Mutating a minibinder against a DUF4920 domain-containing protein

The target, a DUF4920 domain-containing protein from a Chlorobiota bacterium: MNIFIILICIITLNSCTKNKEYLGKEPTFQGQTLTVSQLLNRNLKQTHVRITGKVANVCKTEGCWFILQDKSQSIRCVFENPSINMDQVNMHKTMSFEGSLIDQIIDEETAEEYAKQEGRDVHVSGKQRISVFVISTILLEE

The starting binder, 83 residues long: QHYEVLSEIIGSDYQIGGQKVLNALKSGKMVNVILKVEGKLSPVDFRIKDGKLKLVGIPADFKFTKENQKYLDELKEKIEKLL

Structure prediction before any mutation:
């Protein structure tokens, strides 16, 4: 067996393993990564996309959420699978995710709670329509 | 059986995630659960209030057909039995 051939195969295998850095479902999005504002302004609902933003307001408990933001807008993120480890979501870091934007109707009490969590000083009356980004994949990149 | 209820809601490979959801509910926190209803991802929010499981968030396009309401009622009963 040729030593040169073995070395080439080893290098190739190591490169392939280094390209698999994610948590959750395998990333499948092939288009341009969107900012939070681009996602919201284009109103891309129920469409699998990749987004990027700065992580803020990370929930530290089970069944958790966090806020992803850019300079203009923010969005509430939740996980498709609650077993995804929130320890990989780093406060104040820019991170990328794959998932889908989905609208919810939430009751008044929940809407008030969300407003407080997001630092908004608003009075909420009645049920509210909000958007959440349901994450399938955390992309592990710097 | 308890695992199967939670795995149907959150997937069979994520038993630890199911216990996290139950723990959050027991501590009075709101939890988001992702259902698959008619092939669509459907985020639903629950909270325990006055010892009862309350639905506090639902997809805006959720249709309250008799079948879907029965599904939600059965899901709530299954979760309450685990609490």
């Amino acid at each position: 067996m040729n030593i040169f051939i073995i070395l080439i195969c080893i290098i190739t295998l190591n490169s392939c393993t280094k390209n698999k850095e994610y948590l959750g479902k395998e990333p499948t999005f092939q288009g341009q990564t969107l900012t939070v504002s681009q996602l919201l302004n284009r109103n891309l609902k129920q469409t699998h996309v990749r987004i990027t933003g700065k992580v803020a307001n990370v929930c530290k408990t089970e069944g958790c959420w966090f806020i992803l933001q850019d300079k203009s807008q923010s969005i509430r993120c939740v996980f498709e699978n609650p077993s995804i480890n929130m320890d990989q979501v780093n406060m104040h870091k820019t991170m990328s995710f794959e998932g889908s934007l989905i609208d919810q109707i939430i009751d008044e009490e929940t809407a008030e709670e969300y407003a407080k969590q997001e630092g908004r000083d608003v009075h909420v009356s009645g049920k509210q329509r909000i958007s959440v980004f349901v994450i399938s994949t955390i992309l592990l990149e710097e | 059986q308890h695992y199967e209820v939670l795995s149907e809601i959150i997937g069979s490979d994520y038993q630890i995630g199911g216990q996290k959801v139950l723990n959050a509910l027991k501590s009075g926190k709101m939890v988001n659960v992702i259902l698959k209803v008619e092939g669509k991802l459907s985020p639903v929010d629950f909270r325990i209030k006055d010892g009862k499981l309350k639905l506090v968030g639902i997809p805006a396009d959720f249709k309250f057909t008799k079948e879907n309401q029965k599904y939600l009622d059965e899901l709530k009963e299954k979760i309450e039995k685990l609490l």

The site centers on a target strand running from Ile102 to Ile106, followed by Asp107 and a helix bearing Glu109, Glu113 and Tyr114. The binder's fourth strand pairs with this edge through backbone hydrogen bonds, and its second and third strands lie against the neighboring surface. All structures and binding effects here are computed, with none measured. Residues belong to the binder unless identified as the target's.

Say we put Arg47Glu into the starting binder, where the third-strand arginine forms a salt bridge with target Glu113. Gain, loss, or no real change in predicted binding? A large loss. Glu47 makes no steady contact, and Val56 stops packing on target Asp107, though Asp45 gains a hydrogen bond to target Tyr114. The mutation probably trades attraction for repulsion beside an acidic helix.

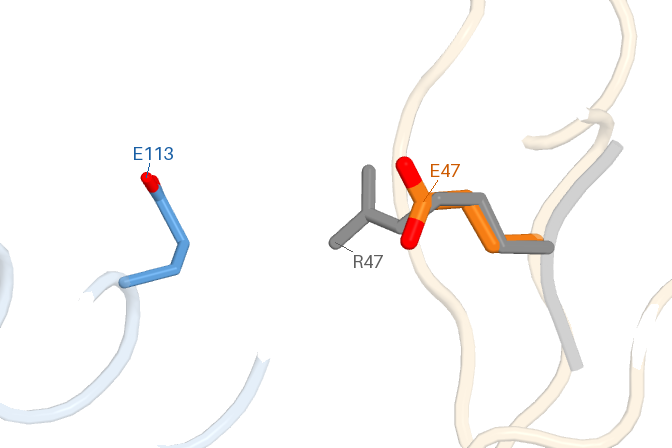
Arg47Glu near target Glu113, with the old side chain gray, the new one orange and target residues blue. Dashes in these pictures mark polar contacts in a single prediction; the text follows the consensus of the predictions, so the two can differ.

Val56, in the fourth strand, packs on target Asp107 and shares a backbone hydrogen bond with it, while Pro59 only grazes target residues 103 to 105. Do Val56Ile and Pro59Leu together make the modelled association less stable? Yes, it becomes less stable. Ile56 keeps the valine's contacts and Leu59 still only brushes the target. Nearby contacts rearrange, with Leu41 leaving target Glu80 and bonding to target Gln46. Extra bulk may unsettle the strand, but neither mutation can be singled out.

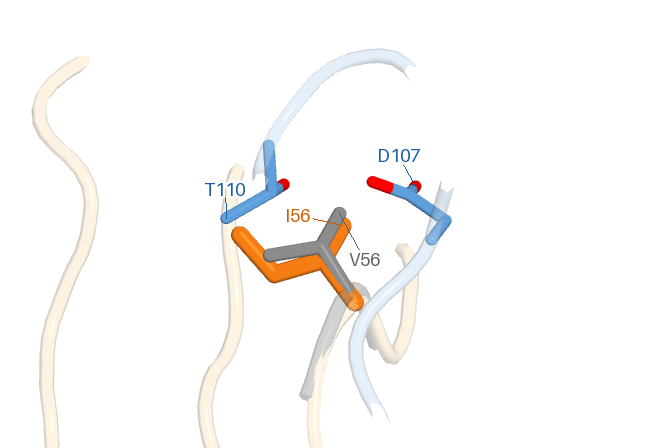
Val56Ile with target Asp107 and Thr110.

Asn32, in the second strand, lightly touches target Val78 and Gln104, and Arg47 bridges to target Glu113. Does Asn32His with Arg47Phe improve, impair or maintain predicted binding? It likely impairs it severely. His32 packs on target Val78, but Phe47 finds no steady partner. Both replacements of Arg47 remove its positive charge, which makes that the likelier cause, although His32 may contribute.

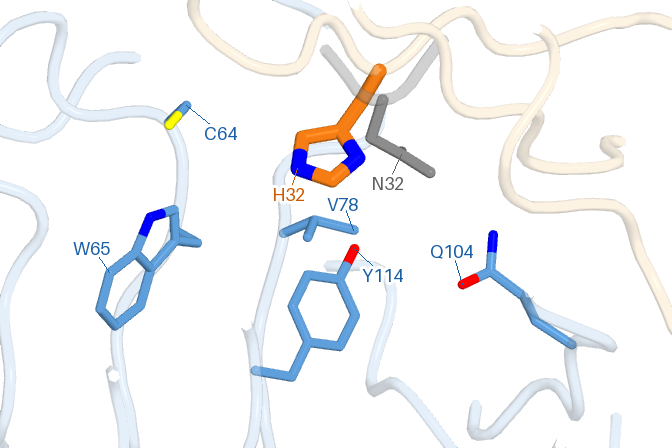
Asn32His among target Cys64, Trp65, Val78, Gln104 and Tyr114.

His2, near the binder's N-terminus, has no steady target contact. What is the call on His2Asn: keep, cut or indifferent? Indifferent; predicted binding is flat. Asn2 makes no contact either, so the starting binder remains the best design so far.

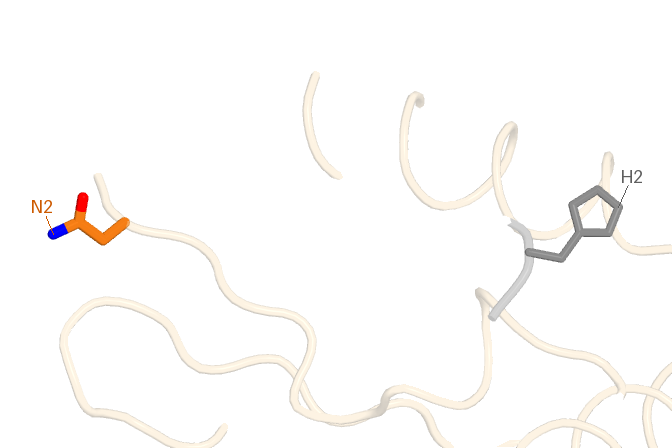
His2Asn, with the old binder laid onto the new pose and no target residue close enough to draw.

Ile16 sits in a loop without a lasting hold on the target. After Ile16Val, does predicted binding go down? No, it stays level. Val16 is also out of contact, so the missing methyl group presumably costs the interface nothing.

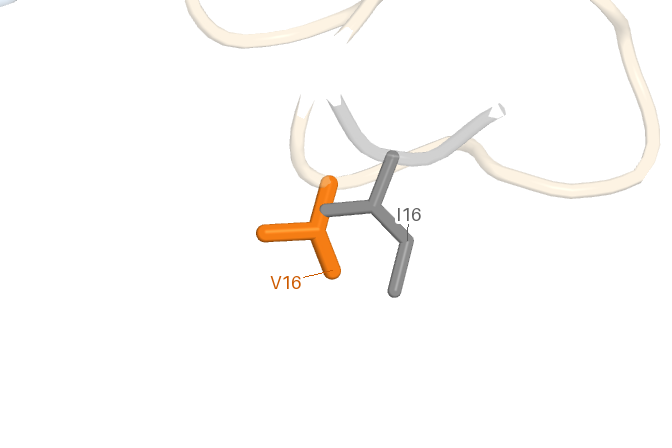
Ile16Val, with no target residue close enough to draw.

Suppose we introduce Gly28Lys, at a loop position with no steady contact, and Ile58Ala, where the fourth-strand backbone bonds to target Ile105. Gain, loss, or no real change in predicted binding? A gain, and this mutant becomes the best design so far. Lys28 packs on target Thr61, and Ala58 keeps the backbone bond, which needs no large side chain. Pro43 gains packing on target Val132, Arg47 packs on target Glu109, and Asp45 bonds to target Tyr114. Lysine's reach and alanine's small size could each help, but this mutant cannot separate them.

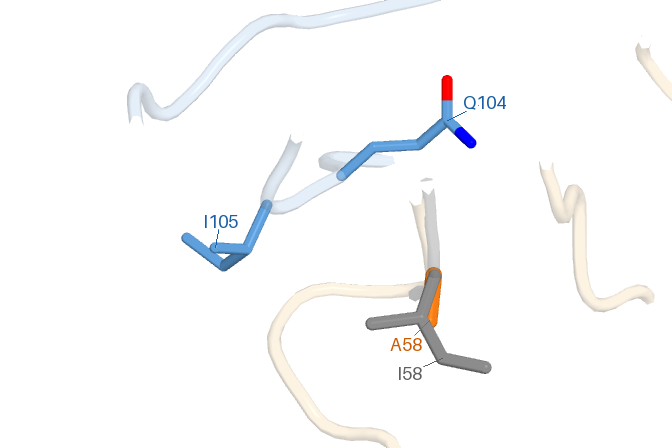
Ile58Ala with target Gln104 and Ile105.

Val44, in the third strand, just brushes target Gln104. Does Val44Leu make the modelled association less stable? Yes, stability falls. Leu44 touches the target no more than valine does, while Pro43 loses target Val132 and Arg47 loses its packing and salt bridge with target Glu109. The cost seems indirect, arising through neighbors in this particular pose.

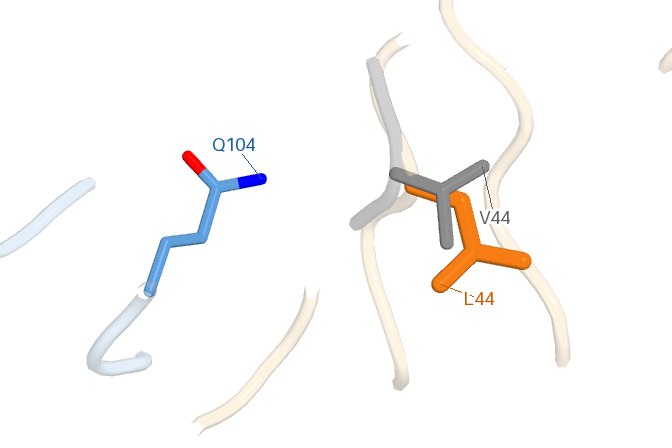
Val44Leu beside target Gln104.

His2 still has no steady contact in the design carrying Lys28 and Ala58. Would His2Asn improve, impair or maintain predicted binding here? It likely impairs it. Asn2 stays clear of the target; elsewhere, Pro43 loses target Val132 and Asn32 gains a hydrogen bond to target Tyr114. These contacts offer no clear explanation.

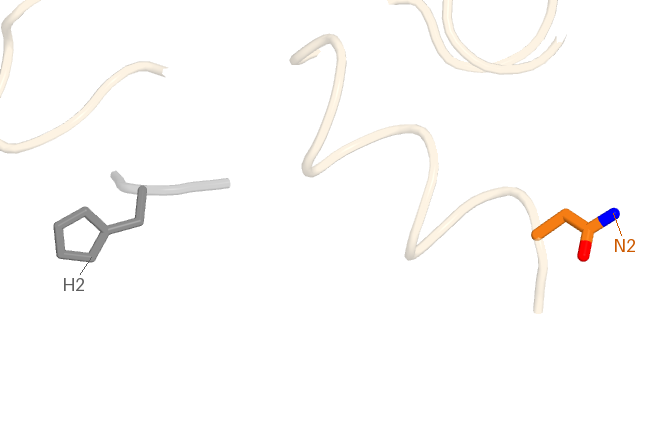
His2Asn, with the old binder overlaid on the new pose and no target residue within drawing range.

Ser12, like His2, is a loop residue with no steady target partner. Keep, cut or indifferent on His2Asn with Ser12Lys? Indifferent; computed binding is about the same. Neither new residue engages the target. Lys12 might offset Asn2, or the penalty for Asn2 alone may not be robust.

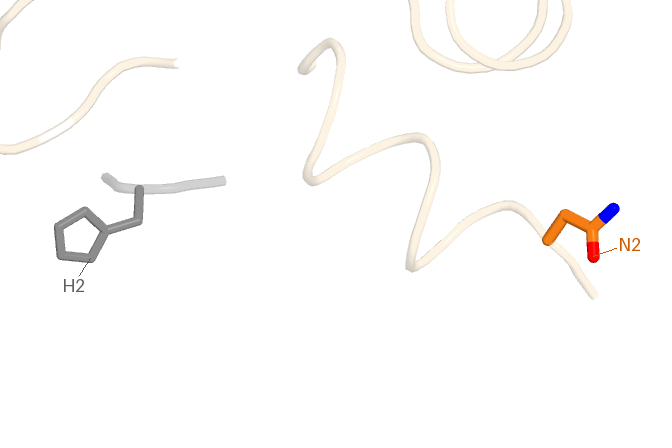
His2Asn in the double mutant, with the old binder laid onto the new pose and no target residue near enough to show.

Lys28 rests against target Thr61. Does predicted binding drop after Lys28Ser? Yes, it drops. Ser28 makes no steady contact, probably because it is too short to reach. This suggests that lysine contributes to the earlier gain, while leaving the role of Ala58 open.

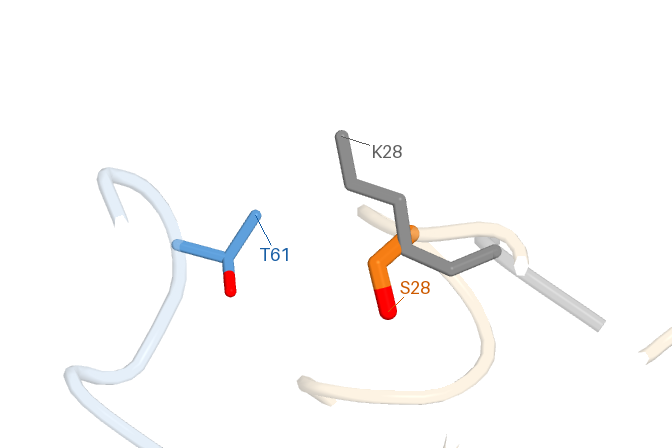
Lys28Ser with target Thr61.

Say we combine Lys49Leu, at a third-strand salt bridge to target Glu109, with Gly57Ser, where the fourth strand skims target residues 104 to 106. Gain, loss, or no real change in predicted binding? A large loss. Leu49 has no steady contact. Ser57 packs on target Ile106, but Met30 loses target Tyr114, Ile34 loses target Val134, and Gly17 loses its backbone bond to target Ser83. The missing charge, crowding at the paired strand, or both could be responsible.

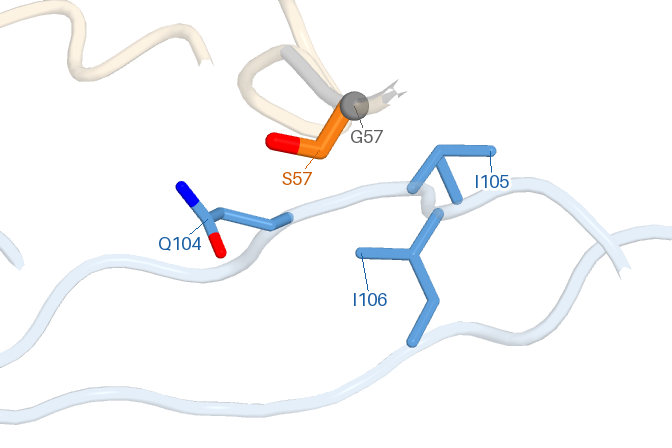
Gly57Ser with target Gln104, Ile105 and Ile106.

Leu25, in the first strand, makes no steady target contact. Does Leu25Gln make the modelled association less stable? No, it becomes more stable, and this mutant is now the best design so far. Gln25 packs on target Cys64, and the pose shifts so that His2 lies against target Cys59, Lys60 and Thr61. Some contacts go, including Gly17 with target Ser83 and Pro43 with target Val132. The polar glutamine may favor a placement that engages this target loop more fully.

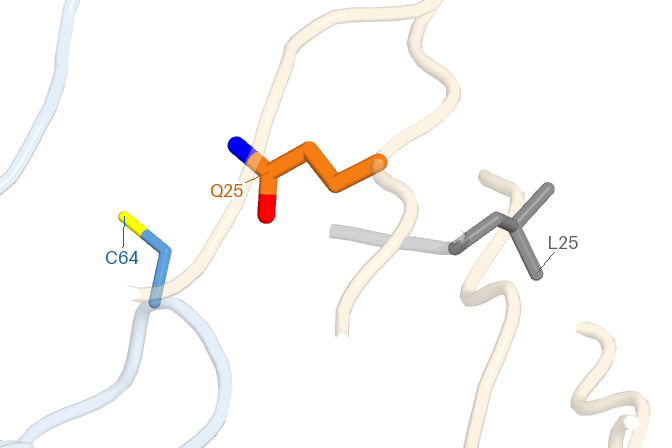
Leu25Gln beside target Cys64, with the old binder laid onto the new pose.

In the shifted pose, Val44 still only grazes target Gln104. Does Val44Leu now improve, impair or maintain predicted binding? It likely maintains it. Leu44 remains marginal to the interface, and Gln25 loses target Cys64 at no evident cost. The earlier penalty for leucine seems to depend on the surrounding design.

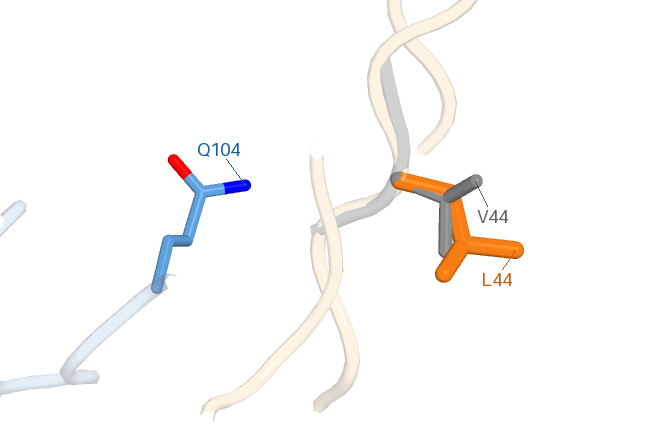
Val44Leu with target Gln104.

Gln15 is a loop residue without steady contact, and Val44 lies at the fringe of target Gln104. What is the call on Gln15Lys with Val44Leu? Indifferent; predicted binding is flat. Lys15 finds no partner and Leu44 gains little, so although Val56 picks up packing on target Thr110, the mutant offers no advantage.

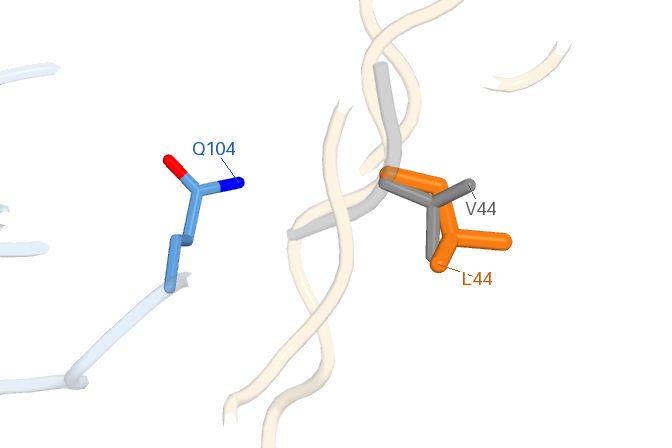
Val44Leu in the double mutant, beside target Gln104.

Gly39 lies in a loop and has no lasting target contact. Does Gly39Asp lower predicted binding? No, it stays level. Asp39 also makes no contact, so its charge is probably too peripheral to matter.

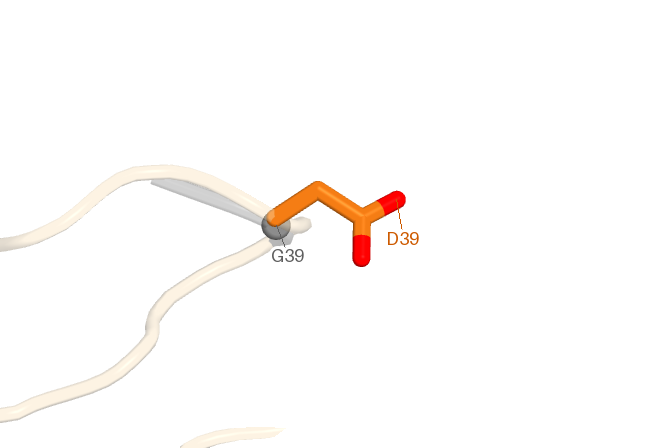
Gly39Asp, with no target residue close enough to draw.

His2 now packs along target residues 59 to 63 and hydrogen-bonds to the backbone of target Gly63, while loop residue Phe64 has no steady contact. Say we make His2Asn and Phe64Ser: gain, loss, or no real change in predicted binding? No real change. Asn2 keeps the bonds to target Gly63 and packs on target Thr61 and Glu62, though its footprint is smaller. Ser64 makes no contact, and Gln25 loses target Cys64. The preserved hydrogen bonds may matter more than the histidine ring.

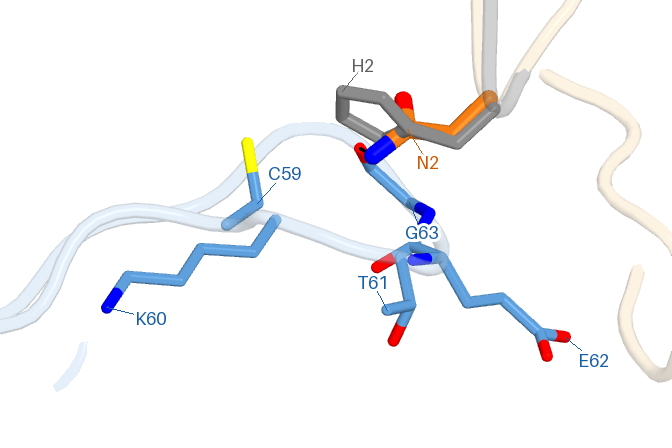
His2Asn against target Cys59, Lys60, Thr61, Glu62 and Gly63.

Lys54, in the fourth strand, has no steady target partner. Does Lys54Glu make the modelled association less stable? No, stability is about the same. Glu54 brings a like charge near target Asp107, Leu41 gains target Ile102, and Val5 and Gln25 lose target Pro82 and Cys64, respectively. Charge reversal is perhaps tolerated because it breaks no salt bridge to the target.

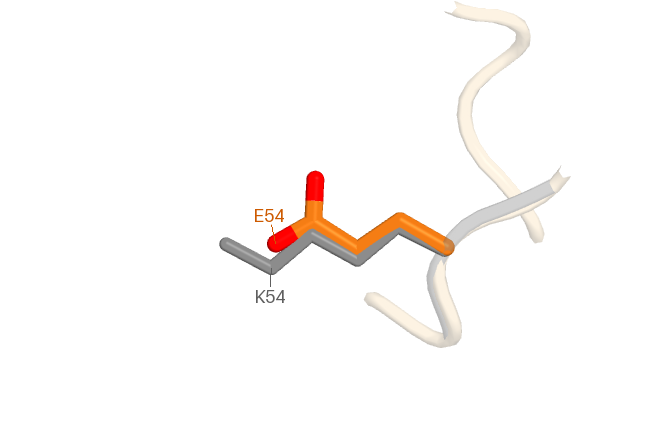
Lys54Glu, with no target residue close enough to draw.

Gly57 and Pro59 both skim the paired target strand, between Ile102 and Ile106. Do Gly57Leu and Pro59Ile improve, impair or maintain predicted binding? They likely impair it severely. Leu57 only grazes target Ile105, and Ile59 has no steady contact. His2 loses target Cys59 and Lys60, and Asn32 loses its bond to target Tyr114, despite some new packing by Leu41 and Val56. Bulkier residues may distort how the strand sits, though neither position is tested alone.

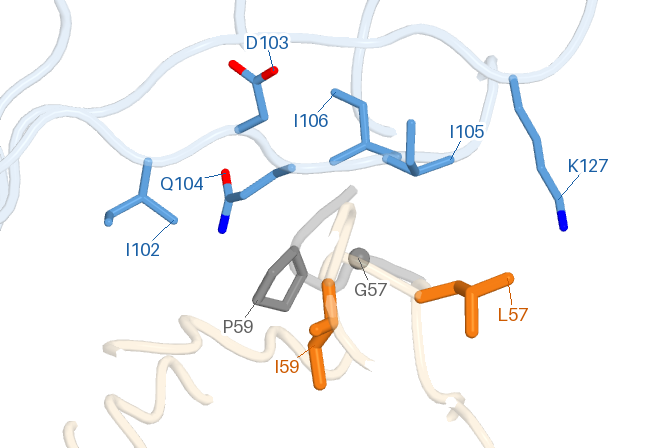
Gly57Leu and Pro59Ile with target Ile102 to Ile106 and Lys127.

Gln25 packs on target Cys64, and Gly39 has no steady contact. Keep, cut or indifferent on Gln25Leu with Gly39Asp? Cut; predicted binding worsens. Neither new residue holds the target, and the pose shifts again: His2 leaves target residues 59 to 61, while Pro43 packs on target Val132 and Val134. Since Gly39Asp alone is neutral, the return to leucine is the likely cause. Other mutants lose the target Cys64 contact without penalty, so glutamine probably acts through the overall pose.

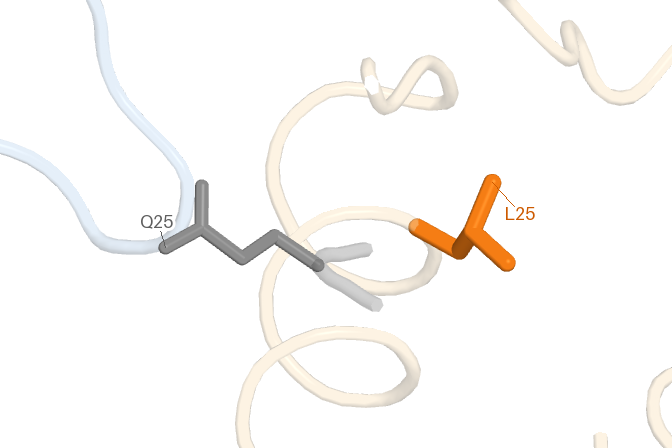
Gln25Leu, with the old binder laid onto the new pose and no target residue close enough to draw.

The best design overall carries Leu25Gln, Gly28Lys and Ile58Ala. It is predicted to bind far better than the starting binder, with a confidently modelled interface.

Its sequence: QHYEVLSEIIGSDYQIGGQKVLNAQKSKKMVNVILKVEGKLSPVDFRIKDGKLKLVGAPADFKFTKENQKYLDELKEKIEKLL

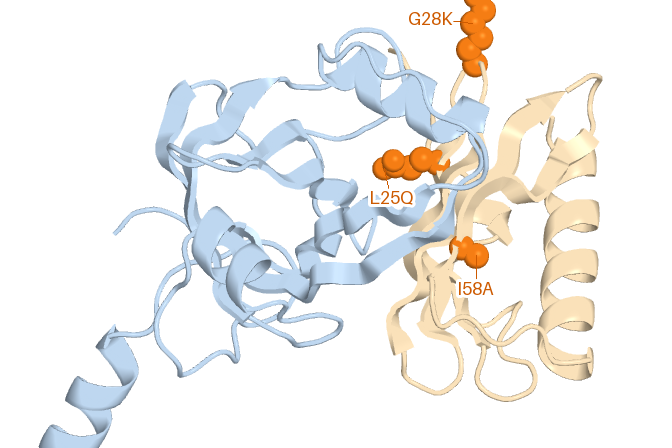
The final complex, with the target pale blue, the binder pale orange and side chains that differ from the start as orange spheres.

For this target, the predictions favor a binder strand whose backbone, at positions 56, 58 and 60, pairs with target Asp107, Ile105 and Asp103. Alanine suffices at 58, and Gly57 and Pro59 are best retained, since every mutant replacing either is predicted to bind worse, always alongside another mutation. Next to this strand, Ile34, Leu41 and Pro43 supply nonpolar packing around target Ile102 and Val134, while Met30, Asn32 and Asp45 meet target Tyr114.

The acidic patch favors a long, positive side chain at 47, where the final design's arginine bridges to target Asp107 and Glu109, with Lys29 reaching target Glu113. Avoid acidic or aromatic replacements at 47, and be cautious about removing Lys49.

At the target loop from Cys59 to Cys64, the predictions favor glutamine over leucine at 25 and a polar hydrogen-bonding residue at 2. Lysine is preferred to serine at 28 before the pose shifts, though it has no steady contact in the final model. The substitutions at peripheral positions such as 16, 39 and 54 bring no predicted gain.